Q: The target is a bacterial addiction module antidote protein, with this sequence: MKHEINDFDPAEYLDNDEMIAGYLSDALETQDPAFIADAIGVVARAKGMKRVAEDAGVSRESLYRALSANGNPEFGTVLKVLASLNIKLIAQPDSVKPHNTAA

The starting binder is a nanobody, with this sequence: EVQLVESGGGLVQPGRSLTLSCAASGFDVSFHAMGWYRQAPGKQRELVAAILLDDTEYIDSVRGRFTISRDNAKNSIYLQMNSLRPEDTALYYCARFKGFRVVRPEYAYWGQGTQVTVSS

This is the structural model for those sequences.
């Protein structure tokens, strides 16, 4: 495994609403459920998993499992978690243009 | 719509300098991890440098020679390349990374690239 550069630690940067929204928007743009669930979990852990679980009305243990890369959270749970994080979803039409996928 | 447009590439002699520019549109560079990749002929694309807020990261072969920077007012990032060597010859791509993940390029947005050629 050859990575001379490490990923930036999200916990150091997810301390305001704009950075959180940018991080989650990046994840949502992947359209990858596992990546999205994990990203929401990263934010929830940075803001305090106990508090987020309480706001969402679920156990901390259940939330950890749901917001992992292997999780499949119910949509209602996702909405409650996002509300606890001060995030709401807005639908936008997808202006379909080719992504740059040269890799 | 996310667009990344690189410029500033060219043909230079070893030991000289170049500055690459990347103009971004469709998002604010201030809130995303950004960086530069390069791809030499016949080789895999490799990450060169990354920036998030005031934090920067470089691969060892360019550390001390290359500097990544960001100008939020111009919504742009730059790569200052000093002491250029023939092995720096490559197509250089500007990238916006997803989720602050800079080591998994399949999740990045890429520009079209700008060619840098270092030869006598």
């Amino acid at each position: 495994m050859k990575h001379e550069i490490n990923d930036f630690d999200p916990a150091e940067y997810l301390d305001n609403d704009e950075m959180i929204a940018g991080y989650l928007s990046d994840a949502l743009e992947t359209q990858d459920p596992a990546f999205i669930a994990d990203a929401i979990g990263v934010v929830a852990r940075a803001k305090g998993m106990k508090r987020v679980a309480e706001d969402a009305g679920v156990s901390r243990e259940s939330l950890y499992r749901a917001l992992s890369a292997n999780g499949n959270p119910e949509f209602g749970t996702v909405l409650k978690v996002l509300a606890s994080l001060n995030i709401k979803l807005i639908a936008q039409p997808d202006s379909v243009k080719p992504h740059n996928t040269a890799a | 719509e996310v667009q990344l447009v690189e410029s500033g590439g060219g043909l230079v002699q070893p030991g000289r300098s170049l500055t690459l520019s990347c103009a971004a549109s469709g998002f604010d560079v201030s809130f995303h991890a950004m960086g530069w990749y390069r791809q030499a002929p016949g080789k895999q694309r490799e990450l060169v440098a990354a920036i998030l807020l005031d934090d920067t990261e470089y691969i060892d072969s360019v550390r001390g020679r290359f500097t990544i920077s960001r100008d939020n007012a111009k919504n742009s990032i730059y790569l200052q390349m000093n002491s250029l060597r023939p092995e720096d010859t490559a197509l250089y791509y500007c990238a916006r990374f997803k989720g602050f993940r800079v080591v998994r390029p399949e999740y990045a947005y890429w520009g079209q690239g700008t060619q840098v050629t270092v030869s006598s």

Where do they meet?

A: The site spans a target loop from Ile5 to Phe8 and helical residues including Tyr13, Met19, Tyr23 and Phe35, with acidic Asp26 and Glu29 alongside. All three of the nanobody's CDR loops take part. Numbering runs sequentially along each chain, not by an antibody scheme. All structures and binding changes here are computed, not measured.

Q: The first step is L52G in CDR2, where the leucine rests against target Phe8 and Tyr13. What happens?

A: It scores far below the start, which remains the incumbent, the best design so far. No reliable pose emerges. Glycine probably leaves a hollow beside the two aromatic rings and loosens the loop.

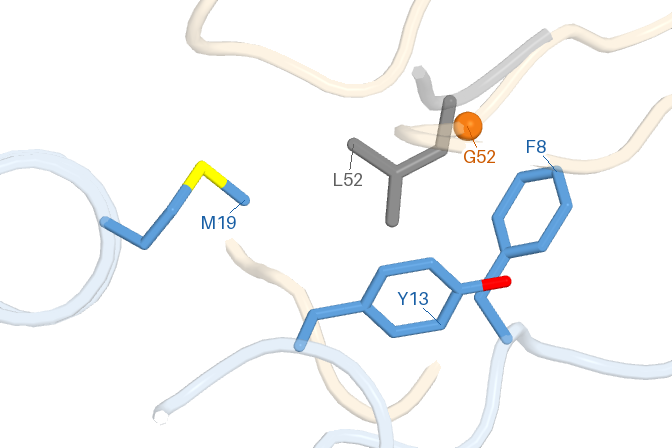
L52G laid onto the earlier pose near target Phe8, Tyr13 and Met19, with the old residue gray, the new one orange and the target blue. Here and below, any dashes link polar atoms that lie close in one sampled model; the text counts only contacts that most of the models share.

Q: What about F97V with V103A, in CDR3? Phe97 grazes target Asp26, while Val103 lies against target Asn6 and Asp7 and makes a backbone hydrogen bond to the latter.

A: The pair ranks better and becomes the incumbent. Val97 still only grazes Asp26, and Ala103 keeps the backbone bond but gives up the packing. The contacts don't explain the gain, and neither substitution can be credited alone.

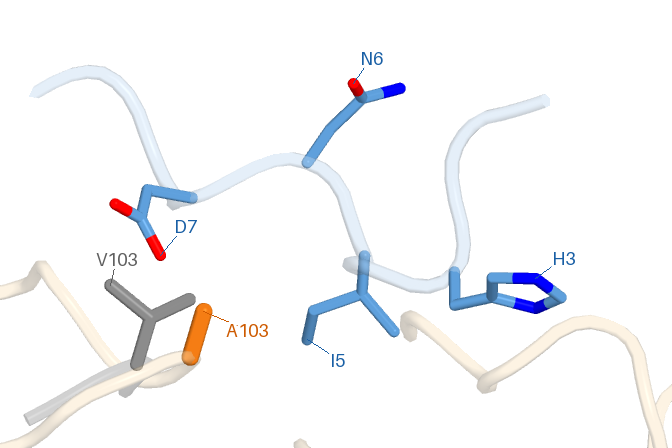
V103A beside target Ile5, Asn6 and Asp7.

Q: Next come L52F, D55I, K98G and V102M. Leu52 touches target Phe8 and Tyr13, and Asp55 hydrogen-bonds to that tyrosine. Lys98 forms a salt bridge with target Glu29, and Val102 contacts target Asp7 and Phe8.

A: Together they are expected to reduce affinity sharply, and the incumbent stays. With no trustworthy pose, the cause is unclear, though disturbing CDR2 and CDR3 at once may remove too much support.

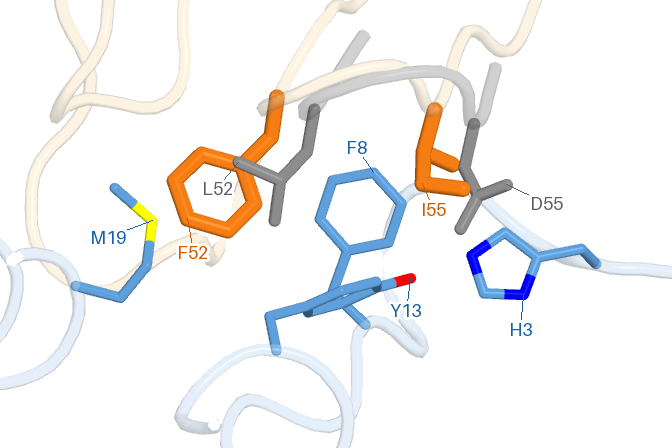
L52F and D55I with target Phe8, Tyr13 and Met19.

Q: And D55S alone? Besides bonding to and leaning on target Tyr13, Asp55 sits near the like charge of target Glu12.

A: It ranks about level, so it isn't kept. Serine preserves the Tyr13 contacts and adds target Phe8, while binder Arg96 loses its salt bridge to target Glu29. Any relief from repulsion may be small or offset.

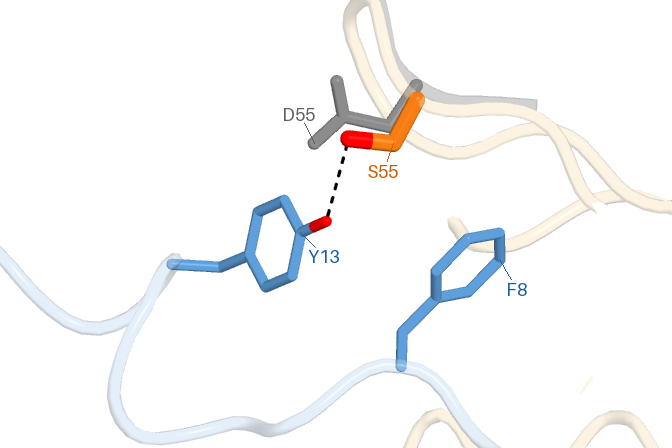
D55S next to target Phe8 and Tyr13.

Q: How does G99D fare? This CDR3 glycine only brushes target Tyr23 and Phe35.

A: Predicted binding is essentially unchanged, and glycine stays. Aspartate packs against both rings, but binder Lys98 loses target Phe35 and binder Asp55 stops packing against target Tyr13, so gains and losses may cancel.

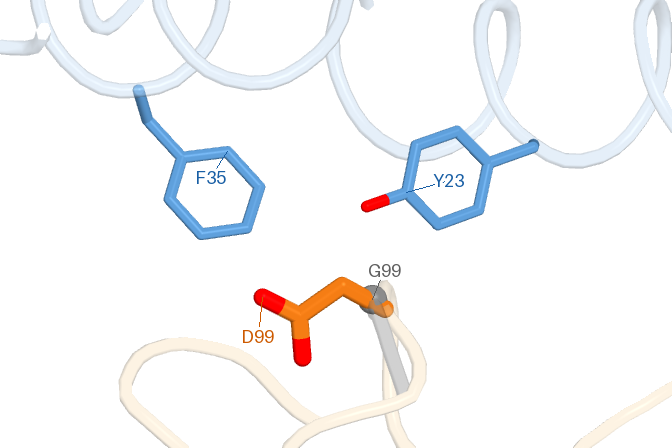
G99D with target Tyr23 and Phe35.

Q: What of L53I with R101Q? Leu53 in CDR2 contacts target Tyr13, and Arg101 in CDR3 hardly reaches target Asp7.

A: The pair scores about the same as the incumbent and is set aside. Ile53 adds target Met19, as does binder Phe100, and Gln101 settles against Asp7. Extra contacts evidently need not improve a design.

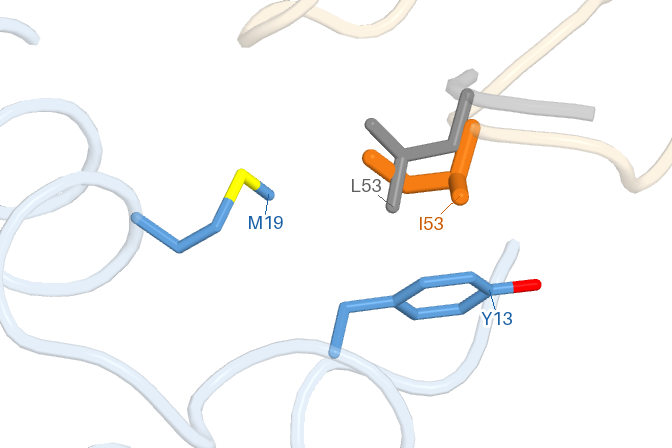
L53I beside target Tyr13 and Met19.

Q: The next step combines I51D, F100R, R104K and Y109R. Phe100 nestles among target Phe8, Pro10, Tyr13 and Tyr23, and Tyr109 hydrogen-bonds to target Glu29. Ile51 skims target Phe8, and Arg104 has no steady partner.

A: This ranks far worse and is dropped. No dependable pose is found. Putting a charge in Phe100's nonpolar surroundings is a plausible cause, but this step cannot separate the four.

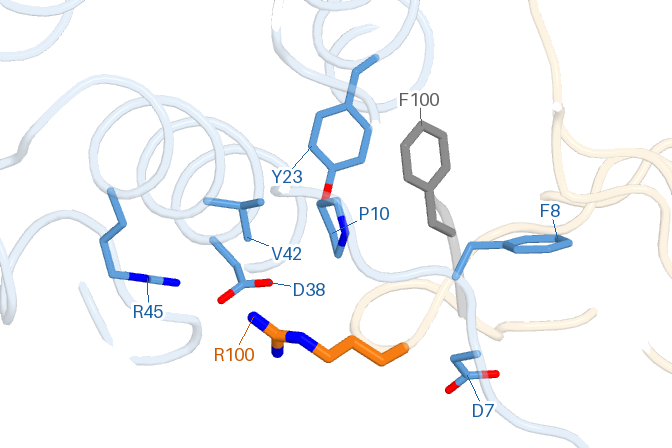
F100R laid onto the earlier pose, amid target residues including Phe8, Pro10 and Tyr23.

Q: What does K98L do? The CDR3 lysine lies against target Asp26 and Phe35 and pairs its charge with target Glu29.

A: It is predicted to boost binding and joins F97V and V103A in the incumbent. Leucine packs against target Asp26, Glu29, Thr30 and Pro98, and binder Tyr109 gains packing on Glu29. Even acidic residues offer nonpolar carbon, and covering it probably outweighs a salt bridge that must compete with water.

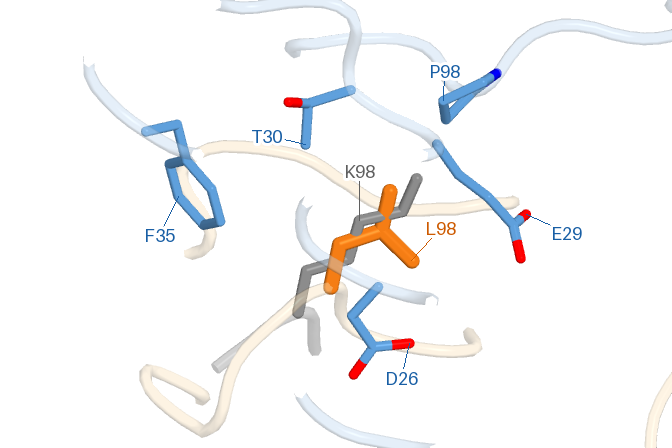
K98L among target Asp26, Glu29, Thr30, Phe35 and Pro98.

Q: Then L98G, R101T, P105D and E106D, all in CDR3? Leu98 has those contacts, Arg101 touches target Asp7, and Pro105 grazes target Thr101. Glu106 rests on target Phe35, near the like charge of target Asp32.

A: The set scores far below the incumbent and is discarded. Its pose is too uncertain to read, though lost leucine packing and a floppier loop could both contribute.

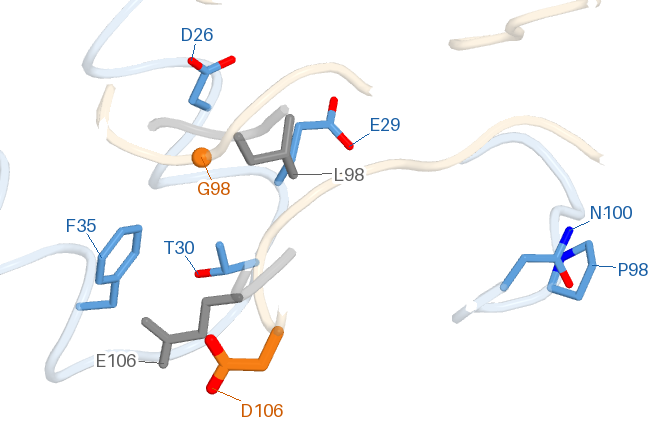
L98G and E106D with target Asp26, Glu29, Thr30 and Phe35.

Q: How about G99A with E106D? Gly99 now makes a backbone hydrogen bond to target Asp26, and Glu106 lies on target Phe35.

A: These are expected to reduce affinity, so neither is adopted. Ala99 meets target Tyr23 and Phe35 in place of the Asp26 bond, and binder Leu98 loses target Thr30. Asp106 keeps Phe35 and adds backbone bonding to target Thr101. The loop may be nudged out of place, by either substitution.

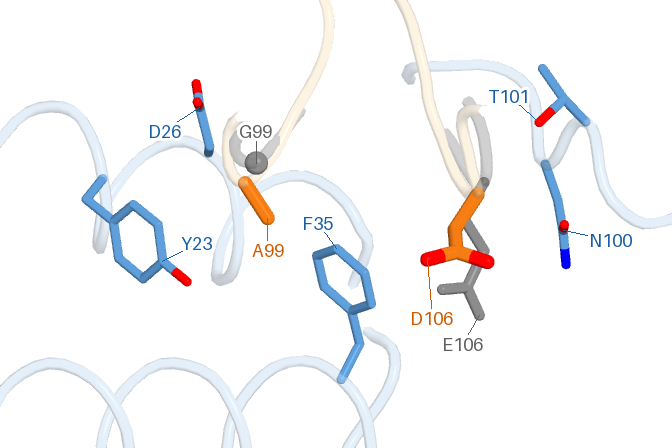
G99A and E106D near target Tyr23, Asp26, Phe35 and Thr101.

Q: Now H32N, L53N, V97H and P105Q. His32 in CDR1 touches target Gly22 and hydrogen-bonds to target Asp26, and Leu53 covers target Tyr13 and Met19. Val97 and Pro105 make only glancing contact.

A: The variant ranks far worse, leaving the incumbent in place. Asn32 and His97 scarcely reach Asp26, Asn53 keeps only Tyr13, and Gln105 has no stable contact. Binder Phe100 also stops packing against target Phe8. The lost hydrogen bond and nonpolar cover are likely contributors.

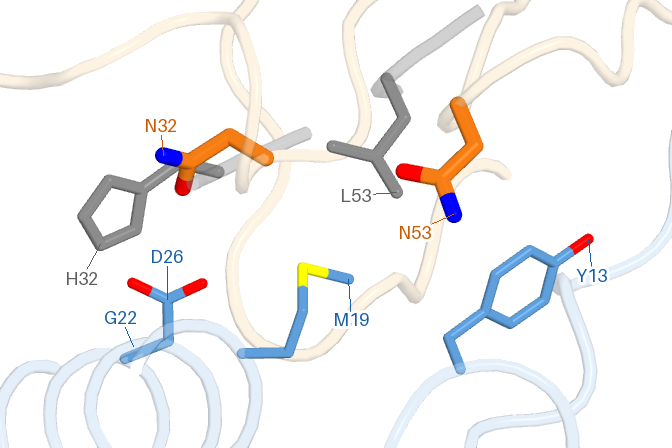
L53N and H32N with target Tyr13, Met19, Gly22 and Asp26.

Q: What follows from E57K, V97F, A103H and E106D? Glu57 in CDR2 touches target Phe8, and Val97 grazes target Asp26. Ala103 has its backbone bond to target Asp7, and Glu106 sits by target Phe35 and Asp32.

A: The combination is expected to enhance affinity, and all four enter the incumbent. Lys57 packs against target Ile5 and Phe8 and bonds to the backbone of target Asn6. His103 rests on Ile5 and bonds to its backbone. The restored Phe97 remains peripheral, and Asp106 is no longer close to Asp32. A better hold on the target loop and less repulsion may explain the gain, but no substitution is isolated.

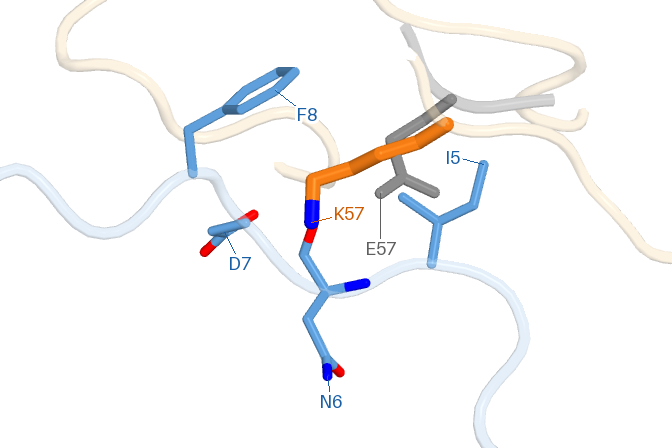
E57K alongside target Ile5, Asn6, Asp7 and Phe8.

Q: Next are I59L, F97K, Y107L and Y109R. Ile59 touches target Ile5, and Phe97 skims target Asp26. Tyr107 contacts target Thr30 and Phe35 and bonds to target Asp32, while Tyr109 bonds to target Glu29 and lies against target Pro98.

A: They are predicted to diminish binding greatly and are not retained. Leu59 and Lys97 make only faint contact, and Leu107 keeps just Phe35. Arg109 forms a salt bridge with Glu29, which probably cannot replace the tyrosines' mix of ring packing and hydrogen bonding.

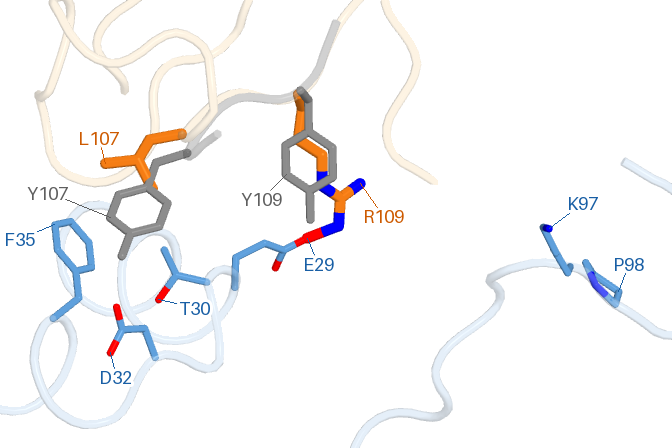
Y107L and Y109R with target Glu29, Thr30, Asp32, Phe35 and Pro98.

Q: And A50W? This CDR2 alanine sits against target Phe8.

A: It scores below the incumbent, so alanine stays. Tryptophan keeps Phe8 and bonds to the backbone of target Asn6, but binder Lys57 loses its own bond there, and both it and framework Leu47 lose target Ile5. The large ring seems to displace useful neighbors.

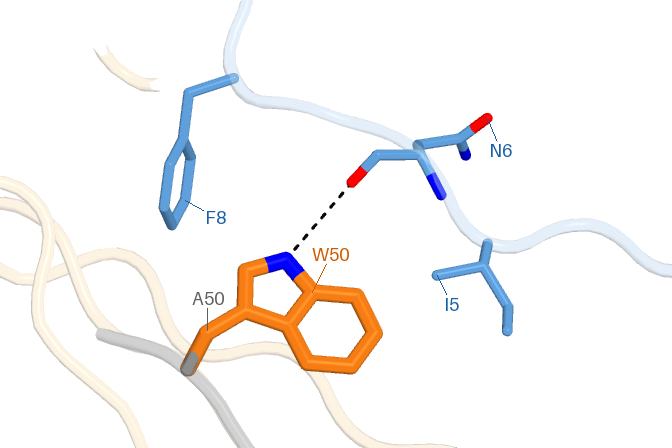
A50W near target Ile5, Asn6 and Phe8.

Q: What about F31K with V102G? Phe31 in CDR1 lies on target Glu18 and Met19. Val102 touches target Phe8 and has a backbone bond to target Asp7.

A: A large drop in affinity is expected, and the incumbent holds. Neither new residue keeps a steady contact, the pose shifts, and binder Lys57 lets go of target Ile5 and Asn6. One or both hydrophobic side chains probably help seat the nanobody.

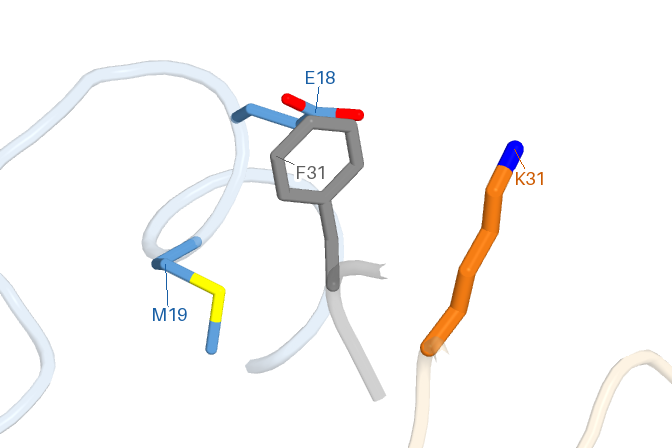
F31K beside target Glu18 and Met19.

Q: What does F100R do by itself? Phe100 is surrounded by target Phe8, Pro10, Tyr13, Leu14, Met19 and Tyr23, and pairs backbone to backbone with Phe8.

A: It ranks far worse and is rejected. Arginine bonds to the backbones of target Pro10 and Glu12, but packs only against Tyr23 and loses the Phe8 pairing. This pocket appears to need a broad nonpolar ring, for which polar bonds are a poor exchange.

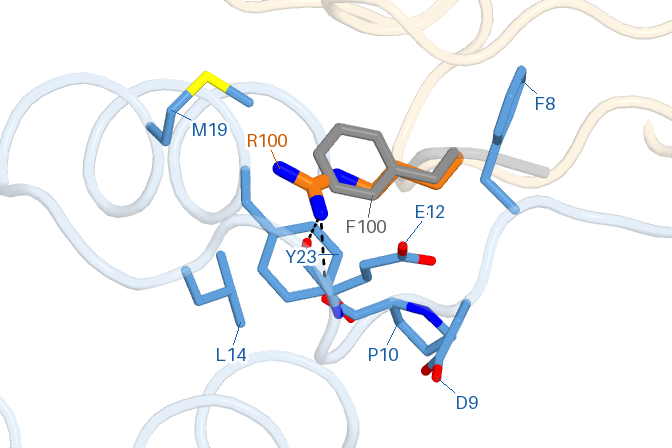
F100R among target Phe8, Pro10, Glu12, Leu14, Met19 and Tyr23.

Q: How do L53I and H103P fare? Leu53 covers target Tyr13 and Met19, and His103 holds target Ile5 through packing and a hydrogen bond.

A: They score far below the incumbent and are left out. Ile53 keeps both partners, but Pro103 has no lasting contact, and binder Phe100 loses its packing on target Phe8. Since L53I appeared in a neutral pair earlier, suspicion falls on proline, which restricts the backbone and lacks an amide hydrogen, though it isn't tested alone.

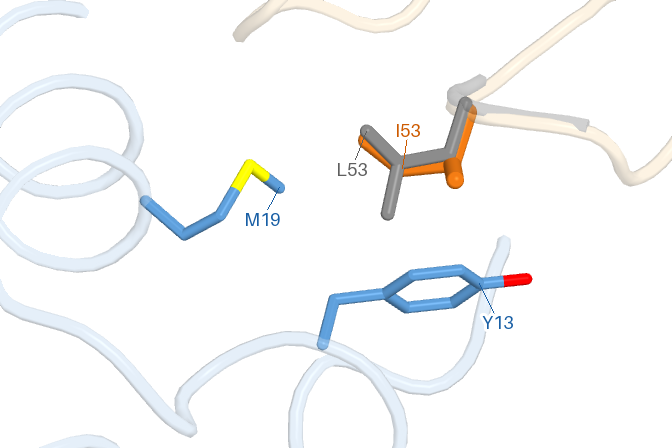
L53I with target Tyr13 and Met19.

Q: And H32A, D55I, G99N and F100L? His32 and Gly99 both bond to target Asp26, Asp55 bonds to target Tyr13, and Phe100 fills its pocket.

A: The set is predicted to diminish binding severely, so the incumbent stands. Ala32 loses contact, Ile55 touches only target Phe8, and Leu100 falls short of target Leu14 and Met19. Asn99 gains target Tyr23, Ala27 and Phe35, while binder Leu98 loses target Glu29 and Thr30. An underfilled pocket and the missing Asp26 bonds may share the blame.

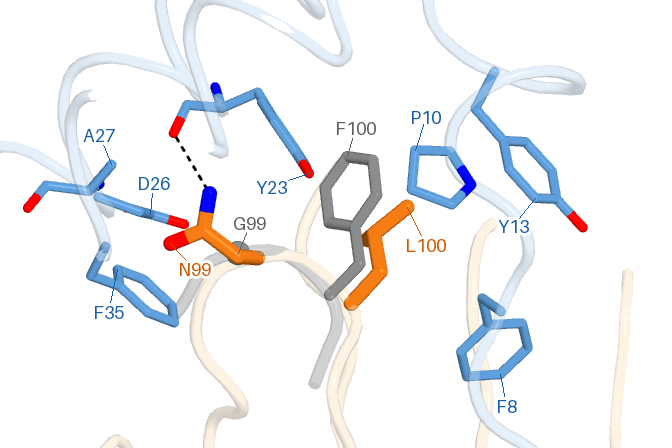
F100L and G99N with target Phe8, Pro10, Tyr13, Tyr23, Asp26, Ala27 and Phe35.

Q: Which design is best overall?

A: The one carrying E57K, K98L, V103H and E106D relative to the start. It ranks far better than the starting nanobody, and its interface is predicted with confidence. Its sequence is: EVQLVESGGGLVQPGRSLTLSCAASGFDVSFHAMGWYRQAPGKQRELVAAILLDDTKYIDSVRGRFTISRDNAKNSIYLQMNSLRPEDTALYYCARFLGFRVHRPDYAYWGQGTQVTVSS

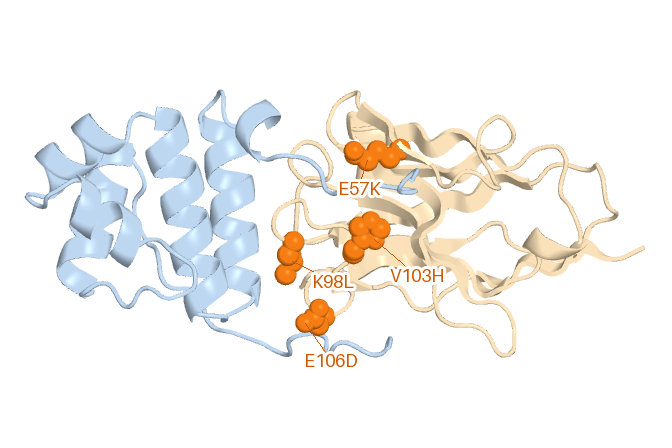
The final complex, with the target pale blue, the binder pale orange and side chains that differ from the start as orange spheres.

Q: So what does this target want from a binder?

A: The predictions favor a nonpolar center over target Phe8, Tyr13, Met19 and Tyr23, with an aromatic ring at binder position 100, leucine at 52 and a small residue at 50. They also prefer leucine to lysine at 98, despite its acidic neighbors. Single substitutions support each of these choices.

Evidence from combined substitutions is less direct. It favors binder Lys57 and His103, which both pack against the target loop and bond to its backbone. It also supports keeping hydrophobic Phe31, Leu53 and Val102 on the binder, along with His32, Tyr107 and Tyr109 as hydrogen-bond partners for the target's acids. Binder position 55 tolerates serine, and 99 tolerates aspartate.

The predictions argue against arginine at 100, glycine at 52, tryptophan at 50 and probably proline at 103. In general, they reward close packing and disfavor new polar contacts bought at its expense.